The target is a DUF2892 domain-containing protein from Lewinellaceae.

Target sequence: MQATYQPLEHSPTGRVSEQTADSVNREIGQDIIDRVEQLAKNPSAIPGRLEELSKEWDVERMLETNASTLTLVGLALGLTVDRRWLILSGTVAAFLLQHGIQGYCPPLVVLRKLGFRTREEIDWERIALKAVRGDFAALNDIHDPRERARAALTFAGE

Starting binder sequence: PKIIEILLELLKIAKEIAKENGDEETVEIVEIIIKVVEKVLKEQEEVLKKKGMDDEKIDIFILIW

Folding the sequences together gives this model.
């Protein structure tokens, strides 16, 4: 069975992958597959990797923080130095809106080539590692559907 | 990176202008913006350096919008 990464239909992270070159998407997905395979051979390293994943900046966070920062700078300068600085805020906000709707903005190309991953891609690795570690094994012993559903949610780390 | 320092200096100038105008509400707003921007840009710098970007490329990234 060959593992492939497939973004969830209609998710915000699916829009980013649609706006990313196929070769970049494949490289990111293959890296995830390779890493999960290596950690399956060395399970003692899984907790450390999960901690790294919990701290990883997804591409959405990078775009949002950079756009928000420039917008704030433009607003501060537009209120004090010269109203023309509001053009900076408006332009950055418009590109951020484009990202929210279409999944694209100019910095996206750079971030994806650098290997910044979507939240969905990061979560794919996280869930795969939890499954390899056996976090969901106890579900085999839970047969009541309601109890089983609640246990699954607990094991997924809600 | 030079752009982070430039942006923070511009914000400090904006704060001084608001002080000269006697606009204390704007001074407080800009002070909050300075603190938030400094923290966020430093974190973003660390993330980008971890991905192998040098200071020049980080400056370009911040401005690529």
């Amino acid at each position: 069975m060959q593992a492939t990464y497939q973004p969830l239909e209609h998710s915000p992270t699916g829009r980013v992958s649609e706006q990313t070159a196929d070769s970049v998407n494949r490289e990111i997905g293959q890296d995830i597959i390779d890493r999960v395979e290596q950690l399956a051979k060395n399970p003692s390293a899984i907790p450390g990797r999960l901690e790294e994943l919990s701290k990883e900046w997804d591409v959405e966070r990078m775009l949002e923080t950079n756009a928000s920062t420039l917008t704030l700078v433009g607003l501060a300068l537009g209120l004090t130095v010269d109203r023309r600085w509001l053009i900076l805020s408006g332009t950055v906000a418009a590109f951020l809106l484009q990202h929210g709707i279409q999944g694209y903005c100019p910095p996206l190309v750079v971030l994806r080539k650098l290997g910044f991953r979507t939240r969905e891609e990061i979560d794919w690795e996280r869930i795969a590692l939890k499954a390899v570690r056996g976090d969901f094994a106890a579900l085999n012993d839970i047969h009541d559907p309601r109890e089983r559903a609640r246990a699954a949610l607990t094991f997924a780390g809600e | 990176p030079k752009i982070i320092e430039i942006l923070l200096e511009l914000l400090k100038i904006a704060k001084e202008i608001a002080k000269e105008n006697g606009d204390e509400e704007t001074v407080e707003i800009v002070e909050i913006i300075i603190k938030v921007v400094e923290k966020v840009l430093k974190e973003q710098e660390e993330v980008l350096k971890k991905k192998g970007m040098d200071d020049e490329k980080i400056d370009i990234f911040i401005l690529i919008w």

All structures and outcomes described here come from computation, and none has been measured.

Should L7M and W65Q be adopted, the target is predicted to be held more weakly. The binder's Trp65 lies among the target's Leu63, Asn66, Ala67, Leu70, Val92, Phe95, Cys105 and Pro107, whereas glutamine reaches only Asn66, Leu70 and Pro107. Met7 makes fuller contact with the target's Leu70 and Val73 than leucine does, so the likelier cause is the removal of a large ring from a mostly nonpolar pocket. The starting sequence remains the working design.

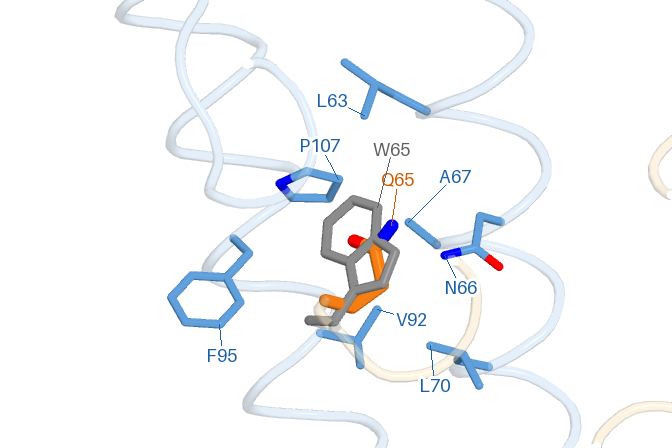
W65Q, with the old side chain in gray, the new one in orange, and target residues including Leu70, Phe95 and Pro107 in blue. In every panel, a dashed line is a polar contact in that particular model; some don't hold up in repeat predictions, and the text doesn't count them.

As a result of A14G and Q44E, predicted affinity increases. In the binder's second helix, Glu44 gives up glutamine's hydrogen bond to the backbone of the target's Met62, but keeps touching that residue and adds Asn66. In the first helix, Gly14 only grazes the target's Thr80, while nearby Leu10 and Leu11 gain the target's Trp85 and Leu77, respectively. The helices may settle differently, but neither mutation can be credited alone. Both enter the working design.

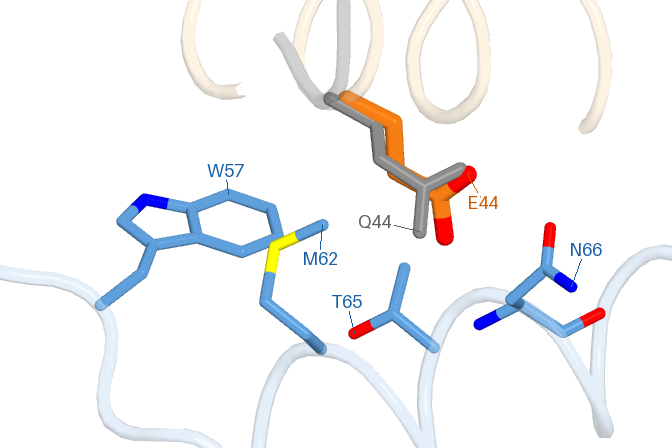
Q44E beside the target's Met62, Thr65 and Asn66.

The V30A and V37I variant is predicted to bind the target worse. Ala30 loses valine's faint contact with the target's Ala76 and Thr80. Ile37 adds the target's Leu72 to its neighbors Thr69 and Val73, but the binder's Ile33 loses Leu72, so the extra bulk may merely redistribute contact. Both valines stay.

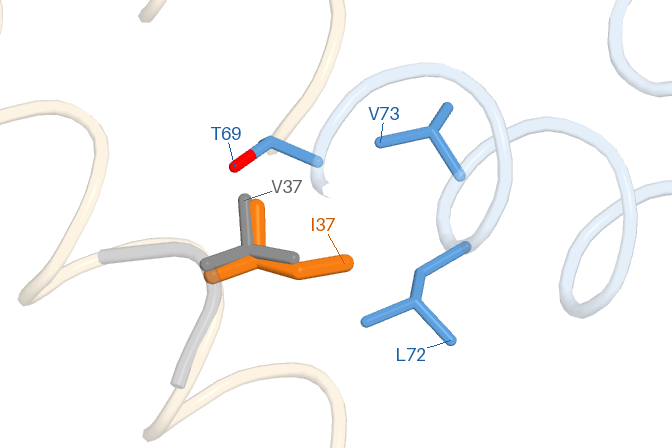
V37I with the target's Thr69, Leu72 and Val73.

With L41I and V47E, the model expects the target to be held more weakly. Ile41 touches the target's Thr69 just as leucine does, although the binder's Val37 loses Val73. Glu47 keeps the target's Trp57 and Met62 but loses Phe116. A carboxylate is costly to bury among such nonpolar groups, which may contribute to the decline. Neither mutation is kept.

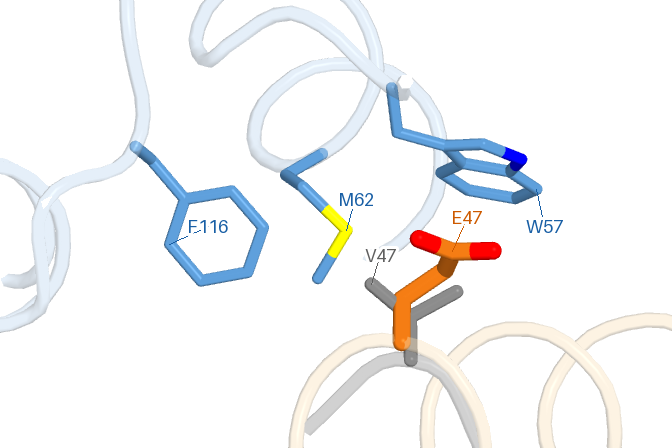
V47E among the target's Trp57, Met62 and Phe116.

After I60A and I64S, both in the binder's third helix, computed affinity holds. Position 60 has no persistent contact with the target in either form. Serine at 64 only brushes the target's Pro106 and Pro107, where isoleucine rests against Pro107. These two large side chains appear to contribute little, and the working design is unchanged.

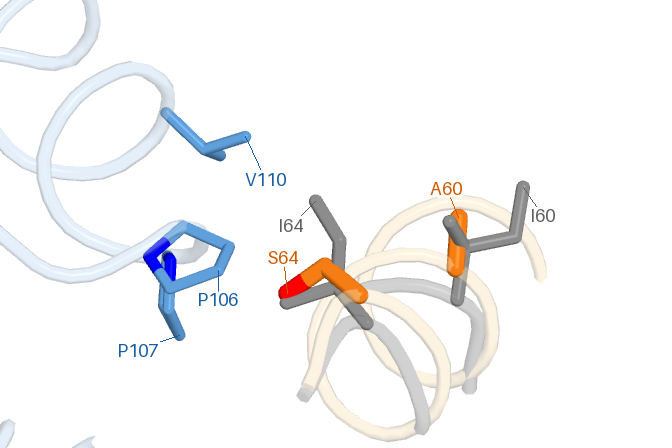
I60A and I64S, shown with the target's Pro106, Pro107 and Val110.

The V40A variant is predicted to bind better. Valine and alanine alike make only glancing contact with the target's Thr65 and Thr69, and the one addition is distant, between the binder's Trp65 and the target's Leu96. Alanine favors helices and takes less room, but the contacts do not establish why it helps. Ala40 is carried forward.

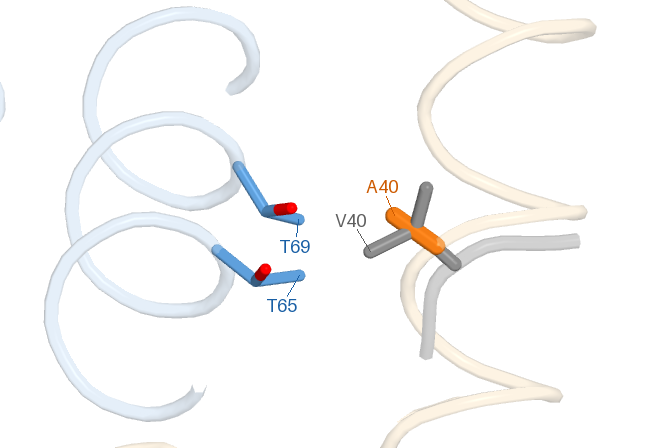
V40A opposite the target's Thr65 and Thr69.

If L41F and I64S are adopted, the target is expected to be held more tightly. The binder's Leu41 reaches only the target's Thr69, while phenylalanine extends over Thr69, Leu70 and Val73. The binder's Leu7 also gains the target's Val73 and Trp85, and Ala40 settles against Thr69. Ser64 again makes only light contact and was earlier part of a neutral pair, so the ring's wider nonpolar coverage is the more plausible source of the gain. Both mutations join the working design.

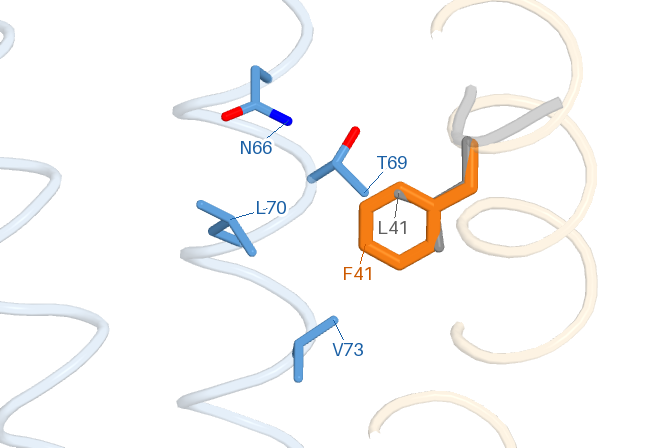
L41F against the target's Thr69, Leu70 and Val73.

As a result of E44G, modelled affinity decreases. In the working design, Glu44 now lies along the target's Met62, Thr65 and Asn66 and forms hydrogen bonds with Asn66 and Thr69. Glycine retains only a trace of the Met62 contact, and the binder's Trp65 loses its own hydrogen bond to Asn66. The glutamate seems to support a small polar network, and glycine may also loosen the helix. Glu44 is retained.

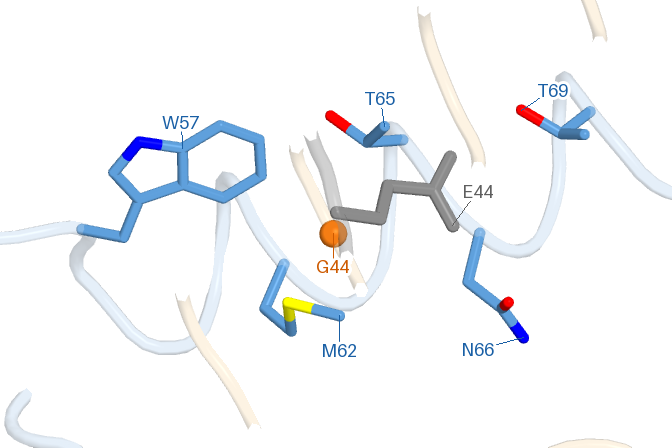
E44G near the target's Met62, Asn66 and Thr69.

The E44T and W65Y variant is predicted to bind less well. Thr44 preserves the hydrogen bond to the target's Asn66 but not the one to Thr69. Tyr65 forms a hydrogen bond with the backbone of the target's Leu63, yet loses tryptophan's bond to Asn66 and its contacts with Phe95 and Cys105. Either smaller side chain could be responsible, and both are discarded.

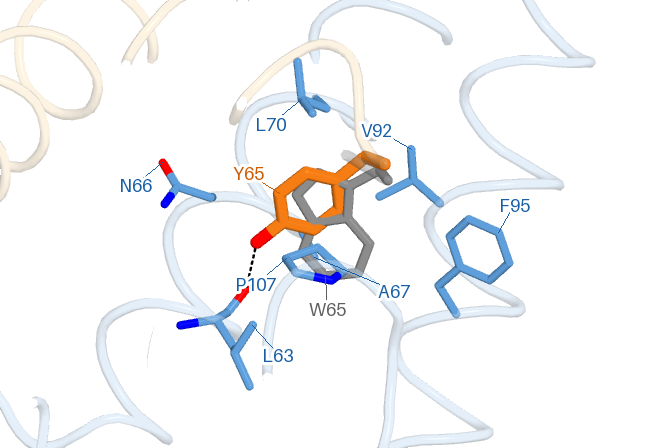
W65Y among the target's Leu63, Asn66, Leu70 and Phe95.

Should L10R and W65L be introduced, the predicted hold on the target weakens. Arg10 keeps the target's Leu77 but loses Trp85, and brings a charge to a nonpolar patch. Leu65 reaches only the target's Phe95 and Pro107, while the binder's Glu44 loses both of its hydrogen bonds. Although the two effects cannot be separated, hydrophobicity alone seems a poor substitute for the breadth of an indole ring. Leu10 and Trp65 remain.

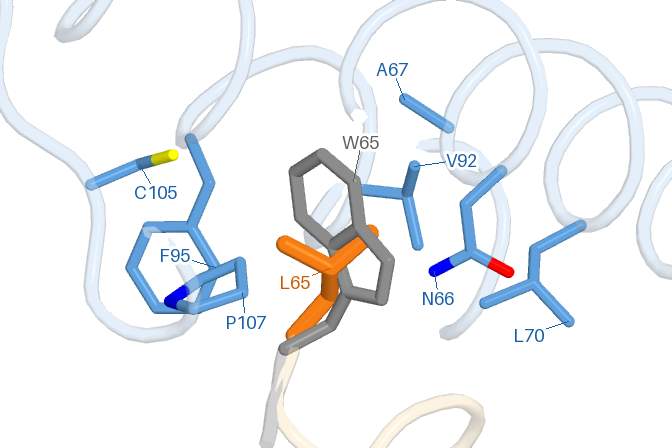
W65L with the target's Leu70, Val92, Phe95 and Pro107.

Following V37T and K51Q, predicted affinity stays about level. Threonine has nearly the shape of valine and keeps the contacts with the target's Thr69 and Val73. At the end of the binder's second helix, Gln51 exchanges lysine's salt bridge with the target's Glu56 for a hydrogen bond to the backbone of Leu114, and still touches Phe116. The salt bridge thus appears replaceable, but the variant is not adopted.

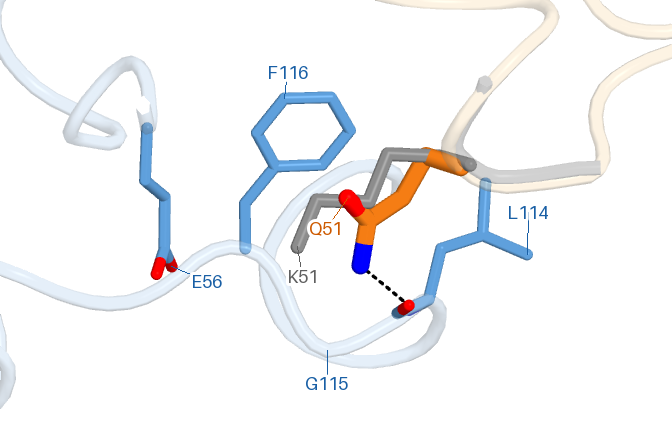
K51Q near the target's Glu56, Leu114 and Phe116.

The E44N and K51N variant is expected to bind worse. Asn44 keeps a hydrogen bond to the target's Asn66 but loses the one to Thr69, along with the contacts to Met62 and Thr65. The binder's Trp65 also loses its bond to Asn66. Asn51 touches the target's Phe116 without bridging to Glu56. Since that bridge has already seemed dispensable, the shortened side chain at 44 is the stronger suspect. The working design stands.

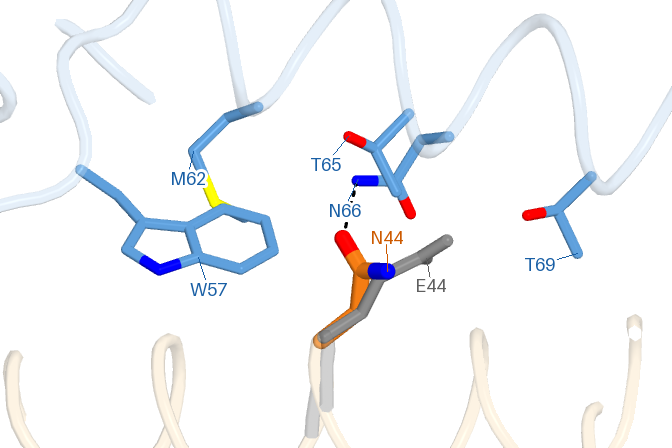
E44N facing the target's Met62, Thr65, Asn66 and Thr69.

Were F41Y adopted, the target would be held more weakly, according to the prediction. Phenylalanine covers the target's Thr69, Leu70 and Val73, but tyrosine makes no lasting contact, and the binder's Ala40 loses Thr69 as well. The added hydroxyl presumably finds too little room or no polar partner here, displacing the whole ring. Phe41 stays.

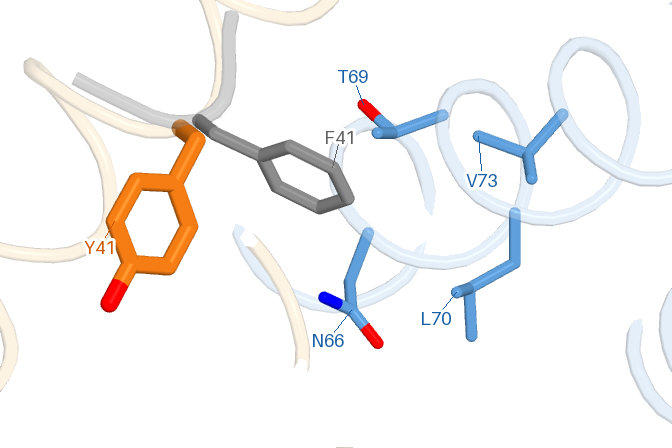
F41Y with the target's Thr69, Leu70 and Val73.

As a result of G14A and L48M, computed affinity is essentially unchanged. Restoring Ala14 brings both it and the binder's Ile17 back against the target's Thr80, while Leu7 loses Trp85. Met48 keeps the target's Met62 but loses leucine's contact with Phe116. Gains and losses may cancel, or each may be small, and glycine at 14 does not look essential. Neither mutation is carried forward.

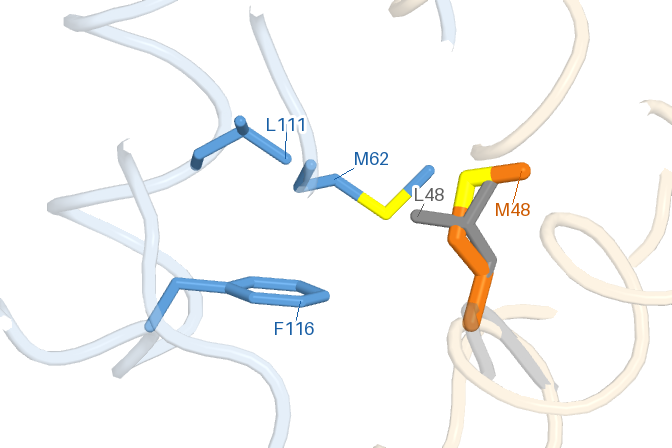
L48M beside the target's Met62, Leu111 and Phe116.

The V37I variant, now tested without a second mutation, is predicted to bind worse. Ile37 keeps the target's Thr69 but loses Val73, and the binder's Leu7, Ile33 and Ala40 lose the target's Trp85, Ala76 and Thr69, respectively. One extra carbon may be enough to wedge the helices apart. This fits both the earlier decline with isoleucine and the tolerance of valine-sized threonine. Val37 is kept.

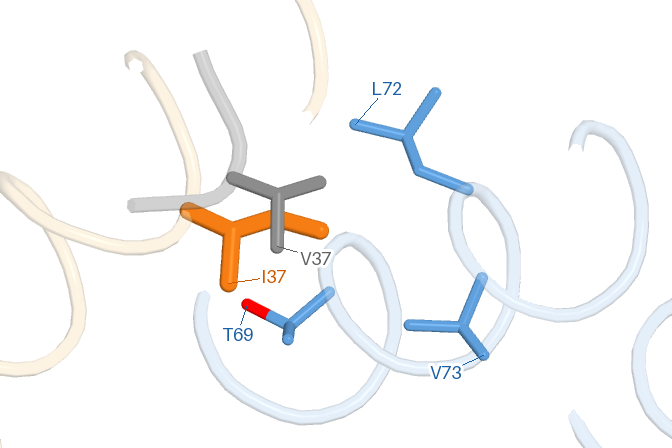
V37I opposite the target's Thr69, Leu72 and Val73.

If F41Y and K51R are adopted, a weaker hold on the target is predicted. Arg51 preserves the salt bridge to the target's Glu56 and the contact with Phe116, and adds a hydrogen bond to the backbone of Gly115. Tyr41 again loses its footing on the target, and the binder's Glu44 loses its bond to Thr69. Tyrosine is unfavorable by itself, and arginine evidently does not make up for it. Both are set aside.

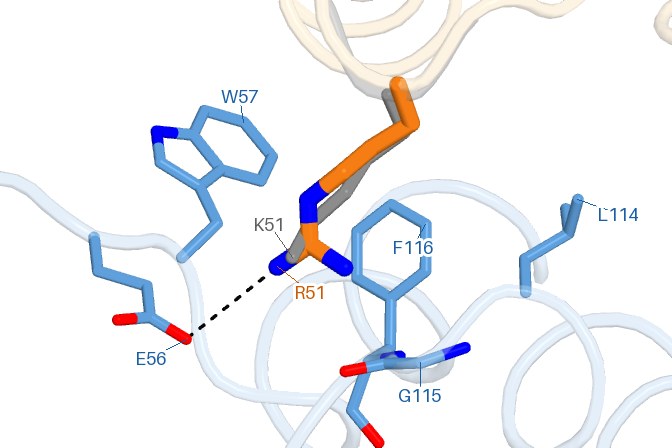
K51R with the target's Glu56, Gly115 and Phe116.

As a result of L7F and M53N, predicted affinity falls sharply. In the working design, Leu7 touches the target's Val73 and Trp85, and Met53, in the loop after the second helix, touches Leu114. The variant cannot be placed reliably on the target, so its contacts offer no explanation. A bulkier ring at one site or a polar group at the other could be at fault, and neither is kept.

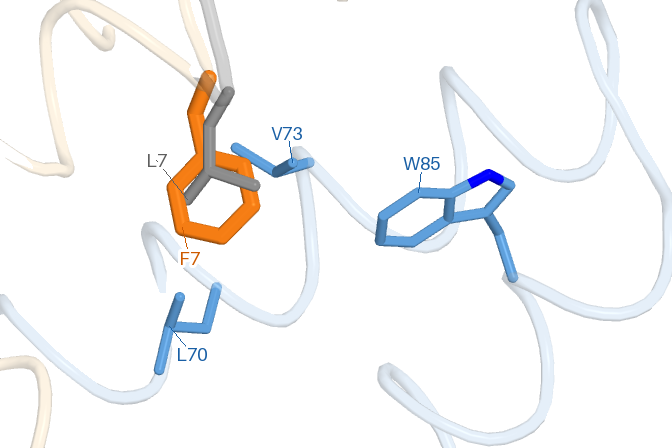
L7F, shown with the target's Leu70, Val73 and Trp85.

The M53L variant is expected to bind about equally well. Leucine meets the target's Leu114 just as methionine does, which suggests that this loop position needs a nonpolar side chain of moderate size more than it needs sulfur. Met53 remains in the working design.

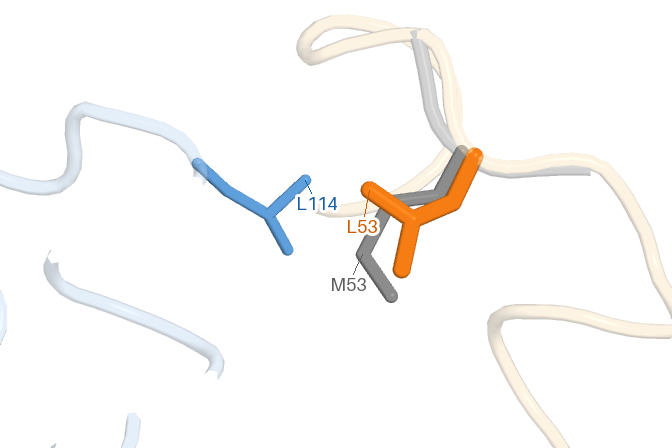
M53L next to the target's Leu114.

Should L7F and K51N be adopted, the target is expected to be held about as tightly. Phe7 keeps the target's Val73 and Trp85 and adds Leu70 and Leu88, while Asn51 keeps Phe116 and loses the salt bridge to Glu56. Because phenylalanine can be accommodated here, the earlier sharp fall more likely stems from M53N or from its combination with L7F. The working design does not change.

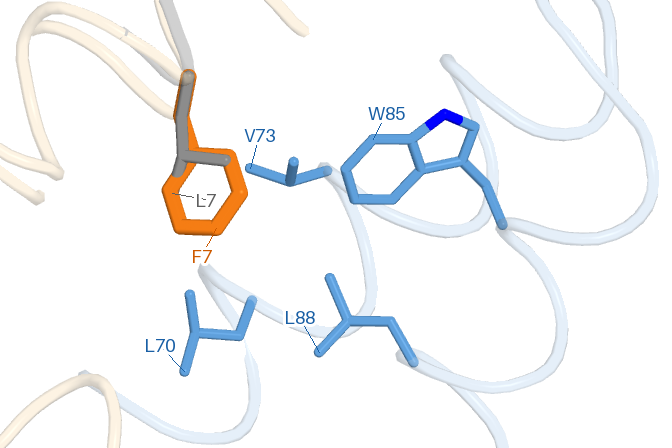
L7F among the target's Leu70, Val73, Trp85 and Leu88.

The best design overall carries A14G, V40A, L41F, Q44E and I64S. It has a confidently modelled interface and is predicted to bind far better than the starting design.

Final binder sequence: PKIIEILLELLKIGKEIAKENGDEETVEIVEIIIKVVEKAFKEEEEVLKKKGMDDEKIDIFILSW

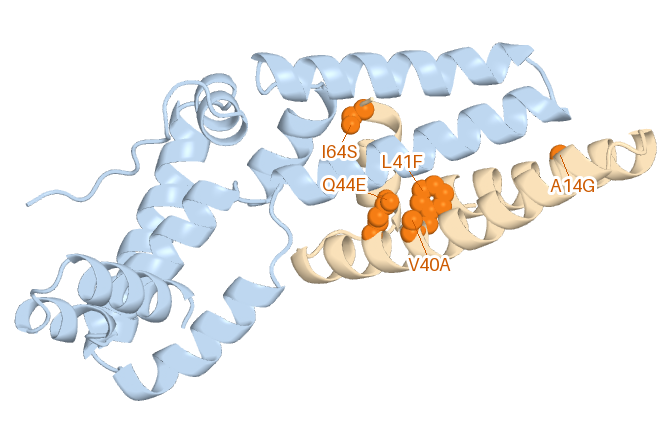
The final complex, with the target in pale blue, the binder in pale orange and the side chains that differ from the start as orange spheres.

The predictions favor a binder that covers the target's largely nonpolar helical surface with side chains matched closely in size. Tryptophan at binder position 65 fills the pocket around the target's Leu63, Leu70, Val92, Phe95 and Pro107, and every variant replacing it fares worse. Phenylalanine at 41 spans the target's Thr69, Leu70 and Val73, while glutamate at 44 has the reach to bond with both Asn66 and Thr69. Close by, the preference is for compact residues, with alanine at 40 and a valine-sized side chain at 37.

Nonpolar residues at binder positions 7, 10, 47, 48 and 53 complete the modelled interface, whereas 14, 51, 60 and 64 appear more permissive. The clearest things to avoid are tyrosine at 41, isoleucine at 37 and glycine at 44. On the less direct evidence of paired mutations, the predictions also disfavor other short side chains at 44, smaller ones at 65, charges at 10 or 47, and asparagine at 53.